Designing a minibinder against a DUF1033 protein

A tryptophan marked this site on the DUF1033 domain-containing protein of Nosocomiicoccus ampullae. It formed an aromatic patch with a tyrosine and a phenylalanine, beside a stretch rich in aspartate and cysteine. All structures and binding outcomes described here were computed, not measured.

Target sequence: MYEIVIITADYEGWWLFDEWREDVTLSHTFDNYETMKLKYDQIYKSLEDKYPSIKRGKYNIPAFFSCCEIEYCDDCDDDMQIYHSLVVLKDKKVIEIN

Starting binder: RRSLLRLLLRHLRKFVRRAFRGRRKYVTYRIGRTRFEFYYDDDDNYIYVYIYYDDDDDDDNIVIVRVYIDDDMSPDEVVDVVMEEVLDKLR

Predicted structure:
């Protein structure tokens, strides 16, 4: 079973902190790789069209962002960049997509 | 505990930005019973992270991360490298 999620948080999704599932804003499930990959490419293009900036990290996870989308961090008394990270799982484990 | 690492990432980002502007080259934070120290040695281009776990009558649980900073690294690249080293040490 494949799952595509978007993690929306003040950290890039590749860090996969224990509580990351609480920051999921979109989730789709698929029975096979081919249908998953078609949807992944559609979501990727949609994010690419919406956000001017992209970073990549572990598992080739893209994190999309706009410098205008920030959130104040009380703990550090500073503004934090918000990232939208596109992550794929197989059988509940994060996998790399090329 | 991983909430601790999320907070560490937030503070590390702030520290690196300020250190690269020549402002603060040493800071310390306390989160519960854990203390973090960040230090930028701009003479040798190293960032140090010290993590002190507070045990009664025992201070042996100190994690030290030392990362070389290349002159052409951006602040984001520095944060990523330092954070990866910290996570590797804590595994």

The 91-residue binder initially met the target with two helices. Helix 1 ran from target Y11 and F17 to target C76 and D78, while helix 2 covered target W15. Each variant was compared with the baseline, the best design up to that point. Residues belong to the binder unless marked as the target's.

1. If the binder took on R6->S, L7->W and D76->E, its engagement was predicted to be preserved. In helix 1, S6 exchanged arginine's salt bridges with target D10, E19 and D23 for a hydrogen bond to target E19. W7 only grazed target D75, as leucine had. In helix 2, E76 gained a salt bridge to target K55, possibly offsetting the losses.

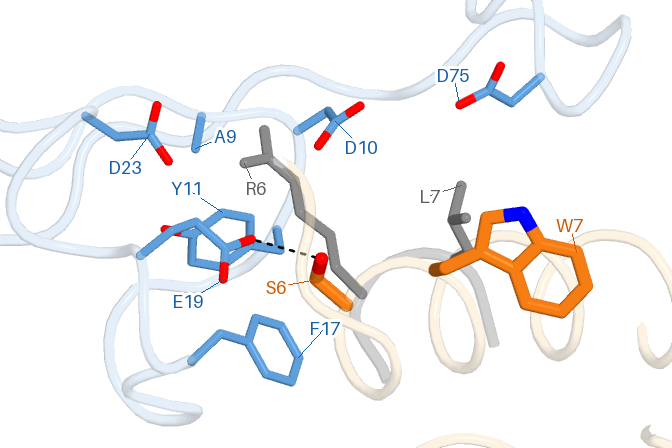
R6->S and L7->W near target D10, E19 and D75, with old side chains gray, new ones orange and target residues blue. Here and below, any dashes link polar atoms that lie close in one sampled model; some don't hold up in repeat predictions, and the text doesn't count them.

2. The model's verdict on R2->Q and R6->L was essentially unaltered binding. Q2, in the opening loop, lost the salt bridge to target D18. L6 gave up arginine's ion pairs but still lay against target Y11 and F17, suggesting that those charges brought little net benefit.

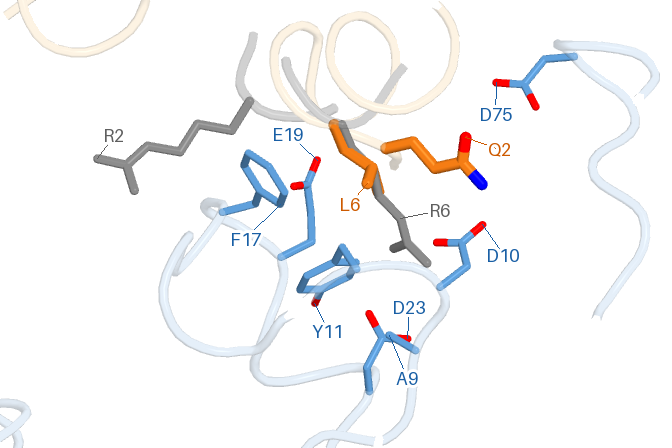
R6->L and R2->Q with target Y11, F17 and E19.

3. Should the binder carry L9->M, its affinity was expected to hold steady. This helix 1 methionine kept leucine's contacts with target Y11 and F17 and also reached target W15. The extra reach alone brought no advantage.

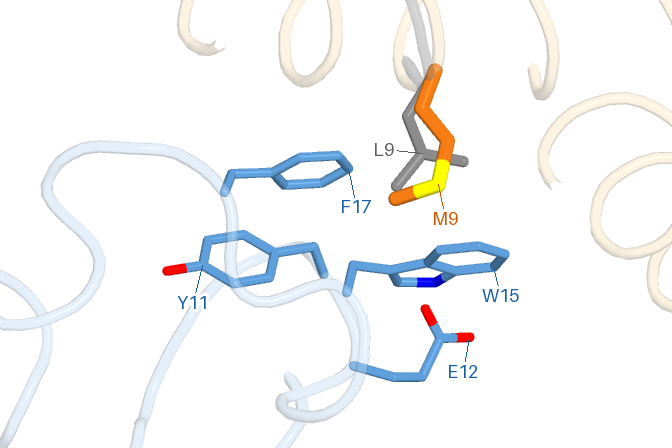
L9->M among target Y11, W15 and F17.

4. With S3->T, R6->Q and D76->P in place, the binder fell far below the baseline in predicted binding. S3 and D76 had hardly touched the target, whereas R6 had made salt bridges. No reliable pose emerged to explain the loss, although proline, lacking a backbone amide hydrogen, may have disturbed helix 2.

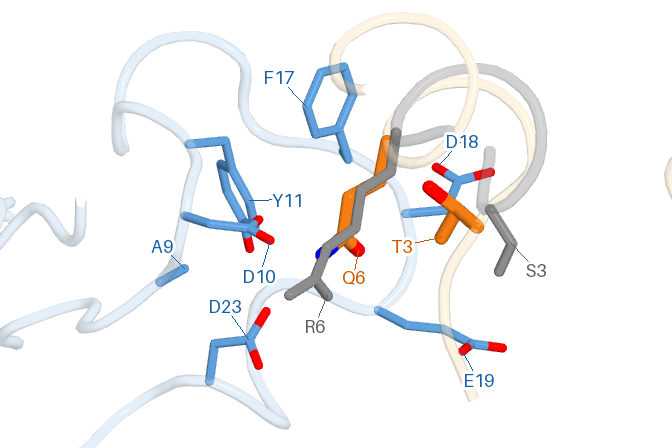
R6->Q and S3->T near target D10, E19 and D23.

5. For H11->L and R13->M, the predicted interface was worse than the baseline's. In helix 1, H11 had rested on target C76 and R13 had paired with target E12. The model could not place the variant with confidence, so the missing charge was only a possible cause.

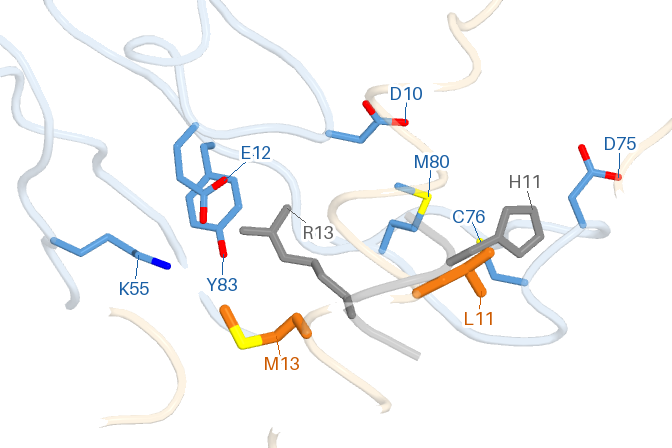
R13->M and H11->L with target E12 and C76.

6. If the binder took on R2->M and R6->H, its engagement was predicted to be enhanced. M2 lost the salt bridge to target D18. H6 hydrogen-bonded to target D10 and E19 while staying against target Y11 and F17. A compact polar ring plausibly suited this border between acidic and aromatic residues, though neither substitution was tested alone. Both entered the baseline.

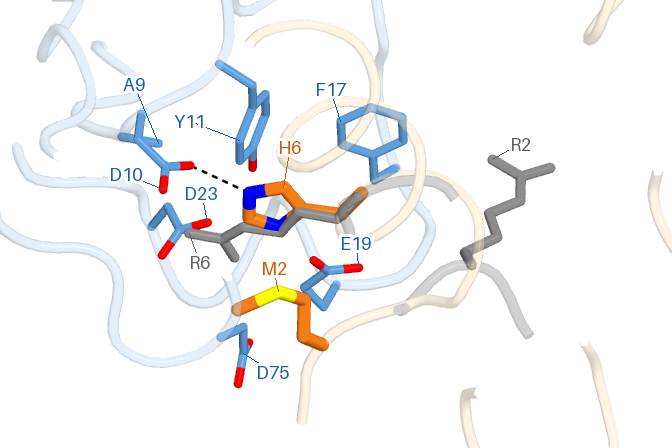
R6->H and R2->M with target D10, Y11, F17 and E19.

7. For R13->I, R17->L, D76->E and E84->R, the model returned severely impaired binding. The first two removed arginines that had paired with target E12 and D78, and the last reversed a charge beside target W15. Poorer charge matching was a reasonable guess, but there was no dependable pose to confirm it.

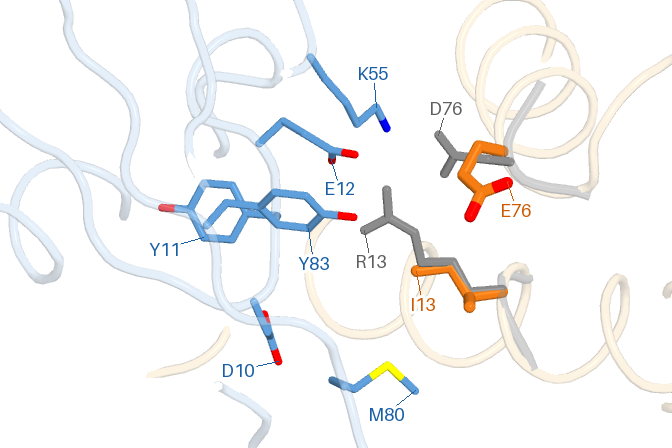
R13->I and D76->E laid onto the earlier design's pose, near target E12 and K55.

8. Should the binder carry K14->A, its affinity was expected to rise. Lysine in helix 1 had bonded to the backbone of target C76. Alanine instead nestled against target D78, while R17 and R18 gained hydrogen bonds to the backbone of target D79 and C76, respectively. The smaller side chain probably let its neighbours settle in. A14 was carried forward.

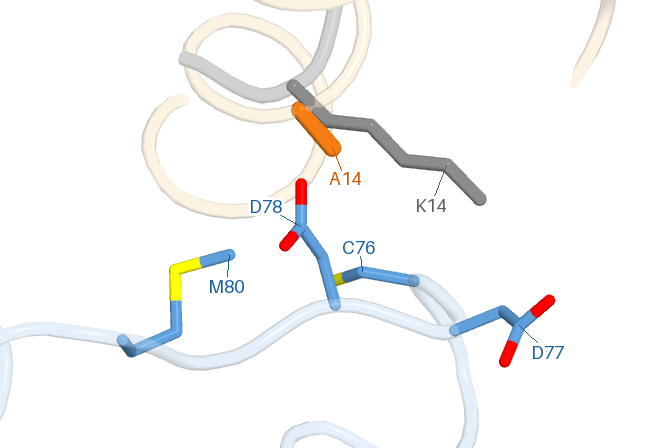
K14->A beside target C76, D77 and D78.

9. With L5->Y in place, the binder was predicted to underperform the baseline. Both side chains lay against target F17 from helix 1, and M83 even regained contact with that ring. The contacts did not explain the decline.

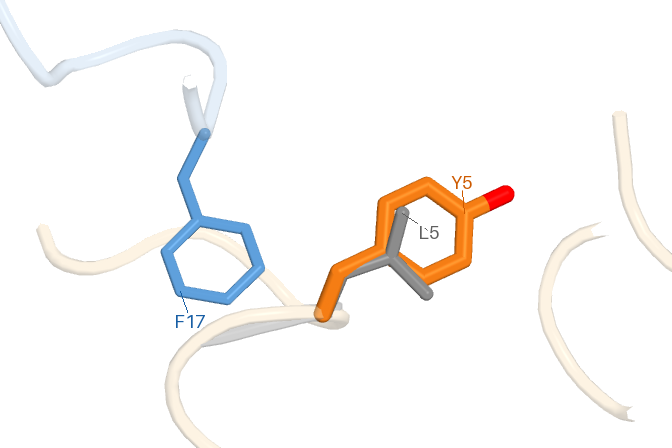
L5->Y beside target F17.

10. For H6->I, A14->R, R17->M and D80->V, the computed interface was far worse than the baseline's. I6 could not hydrogen-bond to target D10 and E19, R14 restored bulk where trimming had helped, and M17 let go of target D78 and D79. Any of these might have outweighed V80's new contact with target W15.

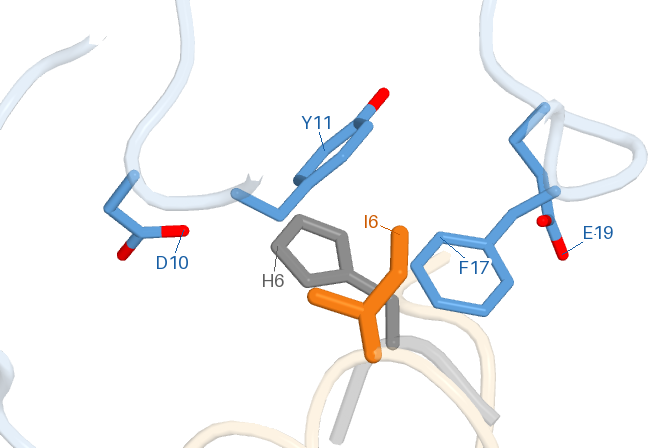
H6->I with target D10, Y11, F17 and E19.

11. If the binder took on E84->Q, its predicted engagement was preserved. Glutamate in helix 2 had touched target W15 and paired with target K58, whereas glutamine only brushed them. That salt bridge therefore seemed dispensable, although the baseline kept E84.

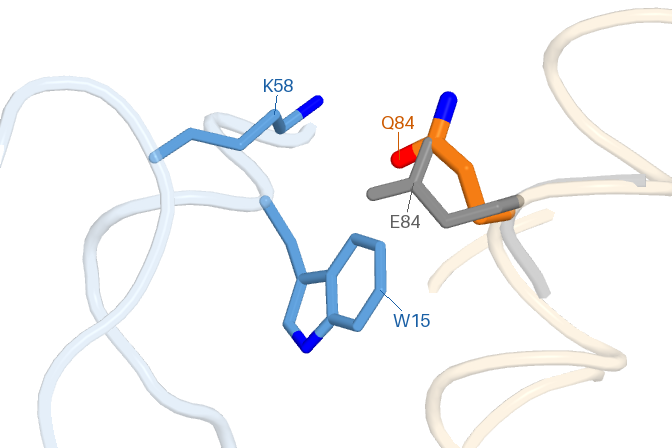
E84->Q with target W15 and K58.

12. Model output for R17->K showed about the same binding. Lysine lost some packing against target D78 but retained the salt bridge to it, along with the hydrogen bond to the backbone of target D79. Either positive side chain apparently served, and R17 stayed.

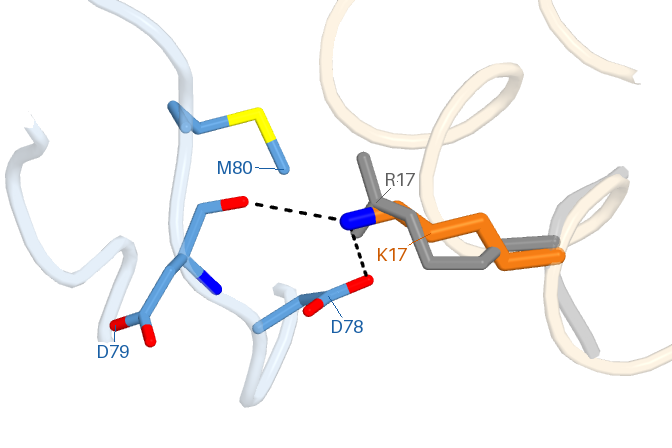
R17->K near target D78 and D79.

13. Should the binder carry H6->L and R18->K, its affinity was expected to fall. L6 kept the aromatic contacts but lost the hydrogen bonds to target D10 and E19. Farther along helix 1, K18 lost arginine's bonds to the backbone of target C76 and D77. Either polar loss could have mattered.

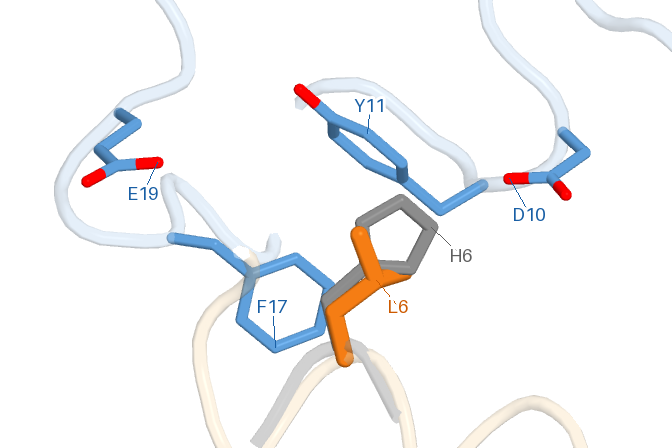
H6->L among target D10, Y11, F17 and E19.

14. With L7->I and R13->D in place, the binder trailed the baseline in modelled binding. Position 7 had little contact before or after. D13 lost the salt bridge to target E12 and brought negative charge toward an acidic surface, making it the likelier cause.

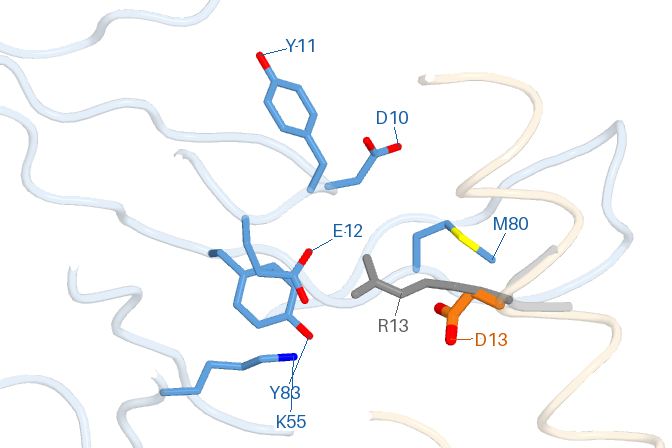
R13->D near target E12, K55 and M80.

15. For L5->V, L9->K, R10->H and D80->Q, the predicted interface was far worse than the baseline's. L5 and L9 had covered target F17, and R10 had paired with target D10. The new pose was too uncertain to read, but placing a charge on the aromatic patch or removing that ion pair could have been costly.

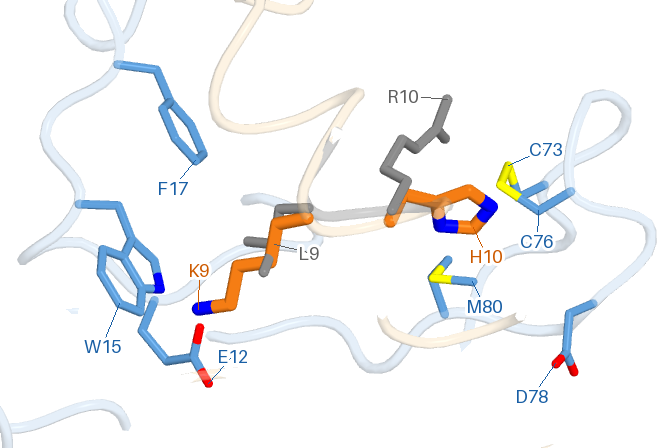
R10->H and L9->K laid onto the earlier design's pose, near target W15, F17 and C73.

16. If the binder took on L7->Q, L9->Y, H11->L and R18->K, its engagement was predicted to be enhanced. Y9 touched target Y11, W15 and F17, as methionine had, and added a hydrogen bond to target E12, which lost its salt bridge with R13. L11 and K18 kept their predecessors' contacts, while Q7 made no lasting one. Tyrosine's ring and hydroxyl offered a plausible explanation, though its effect was not isolated. All four joined the baseline.

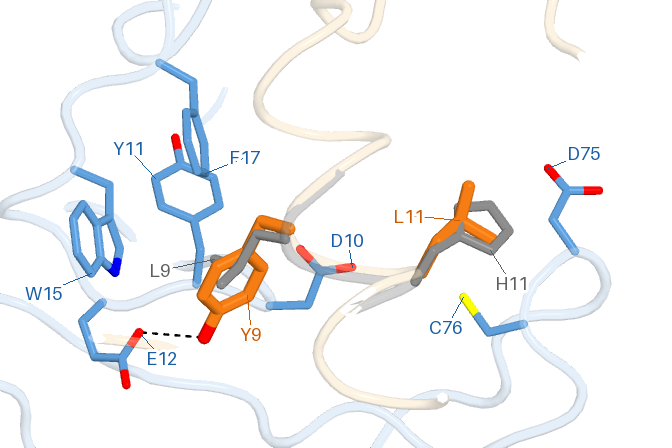
L9->Y and H11->L with target Y11, E12, W15, F17 and C76.

17. The model's verdict on R1->Q, R10->Y and D76->E was greatly impaired binding. Y10 added contact with target C76 but reduced the salt bridge with target D10 to a hydrogen bond. Q1 lost a backbone hydrogen bond to target E22, and E76 no longer paired with target K55. Extra packing apparently could not repay these combined losses.

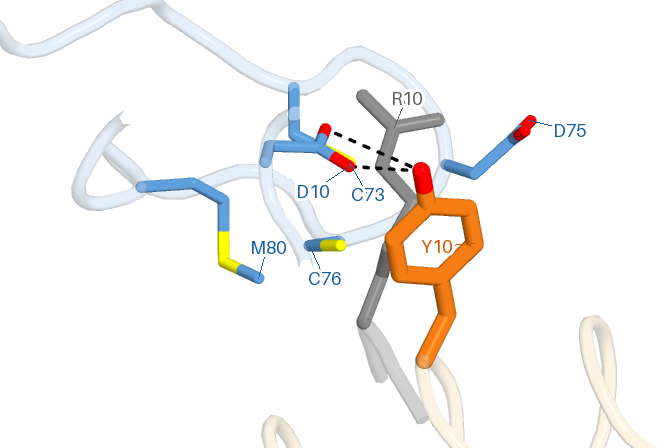
R10->Y with target D10, C73, C76 and M80.

18. Should the binder carry S3->E, H6->M, D80->P and R91->A, its affinity was expected to fall sharply. E3 and M6 both lost hydrogen bonds to target E19, and M6 also lost the bond to target D10. P80 still touched target W15 but may have strained helix 2. Removing the terminal arginine's charge near target K58 did not rescue the variant.

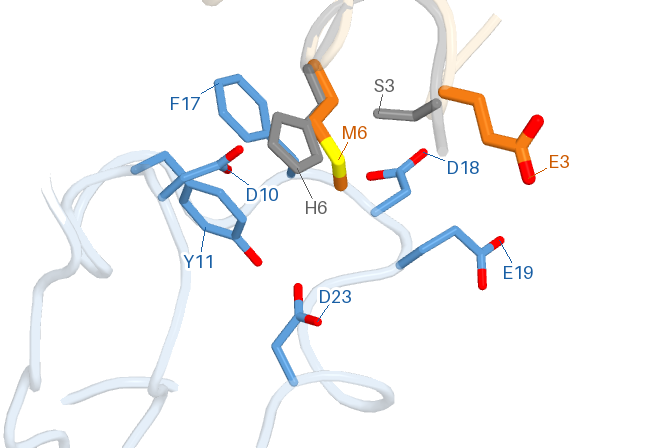
H6->M and S3->E near target D10, F17 and E19.

19. With Y29->K, I64->T and D80->A in place, the binder was predicted to outperform the baseline. A80 stayed against target W15 while shedding a negative charge near target E12, which paired with R13 again. In strand 1, K29 and I31 settled against target D75, whereas T64 in strand 4 remained outside the interface. Better charge matching probably helped, although no substitution could be credited alone. All three were kept.

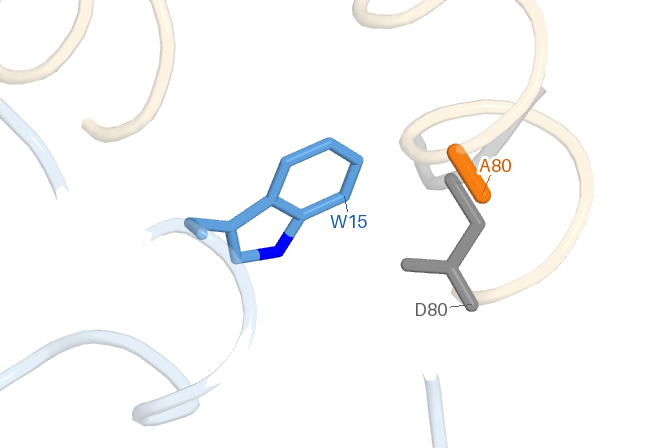
D80->A beside target W15.

Variant 19 was the best design overall, with a confidently modelled interface and far better predicted binding than the start. It carried R2->M, R6->H, L7->Q, L9->Y, H11->L, K14->A, R18->K, Y29->K, I64->T and D80->A.

Final binder: RMSLLHQLYRLLRAFVRKAFRGRRKYVTKRIGRTRFEFYYDDDDNYIYVYIYYDDDDDDDNIVTVRVYIDDDMSPDEVVAVVMEEVLDKLR

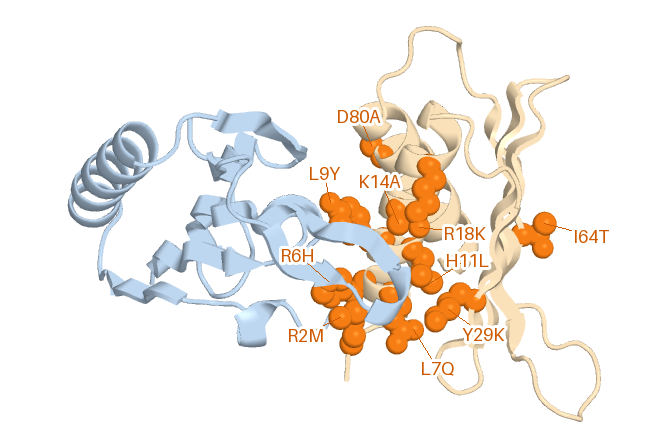
The final complex, with the target pale blue, the binder pale orange and side chains that differ from the start as orange spheres.

The predictions favored a binder that covered the target's aromatic patch and hydrogen-bonded to its acidic rim. L5, A80, M83 and L87 supplied nonpolar contact with target W15 or F17. The best design had polar rings at positions 6 and 9, with histidine reaching target D10 and E19 and tyrosine reaching target E12, while S3 also bonded to target E19.

Along the rest of helix 1, the predictions favored positive side chains at positions 10, 13 and 17, facing target D10, E12 and D78, with lysine an adequate alternative at 17. L11 and K18 held the stretch around target C76. A small residue at position 14 was the only gain demonstrated by a single substitution.

The predictions argued against tyrosine at position 5. Less certainly, because the changes came in groups, they disfavored replacing H6 with a nonpolar chain, putting lysine at 9, removing the positive charges at 10, 13 or 17, and introducing proline into helix 2.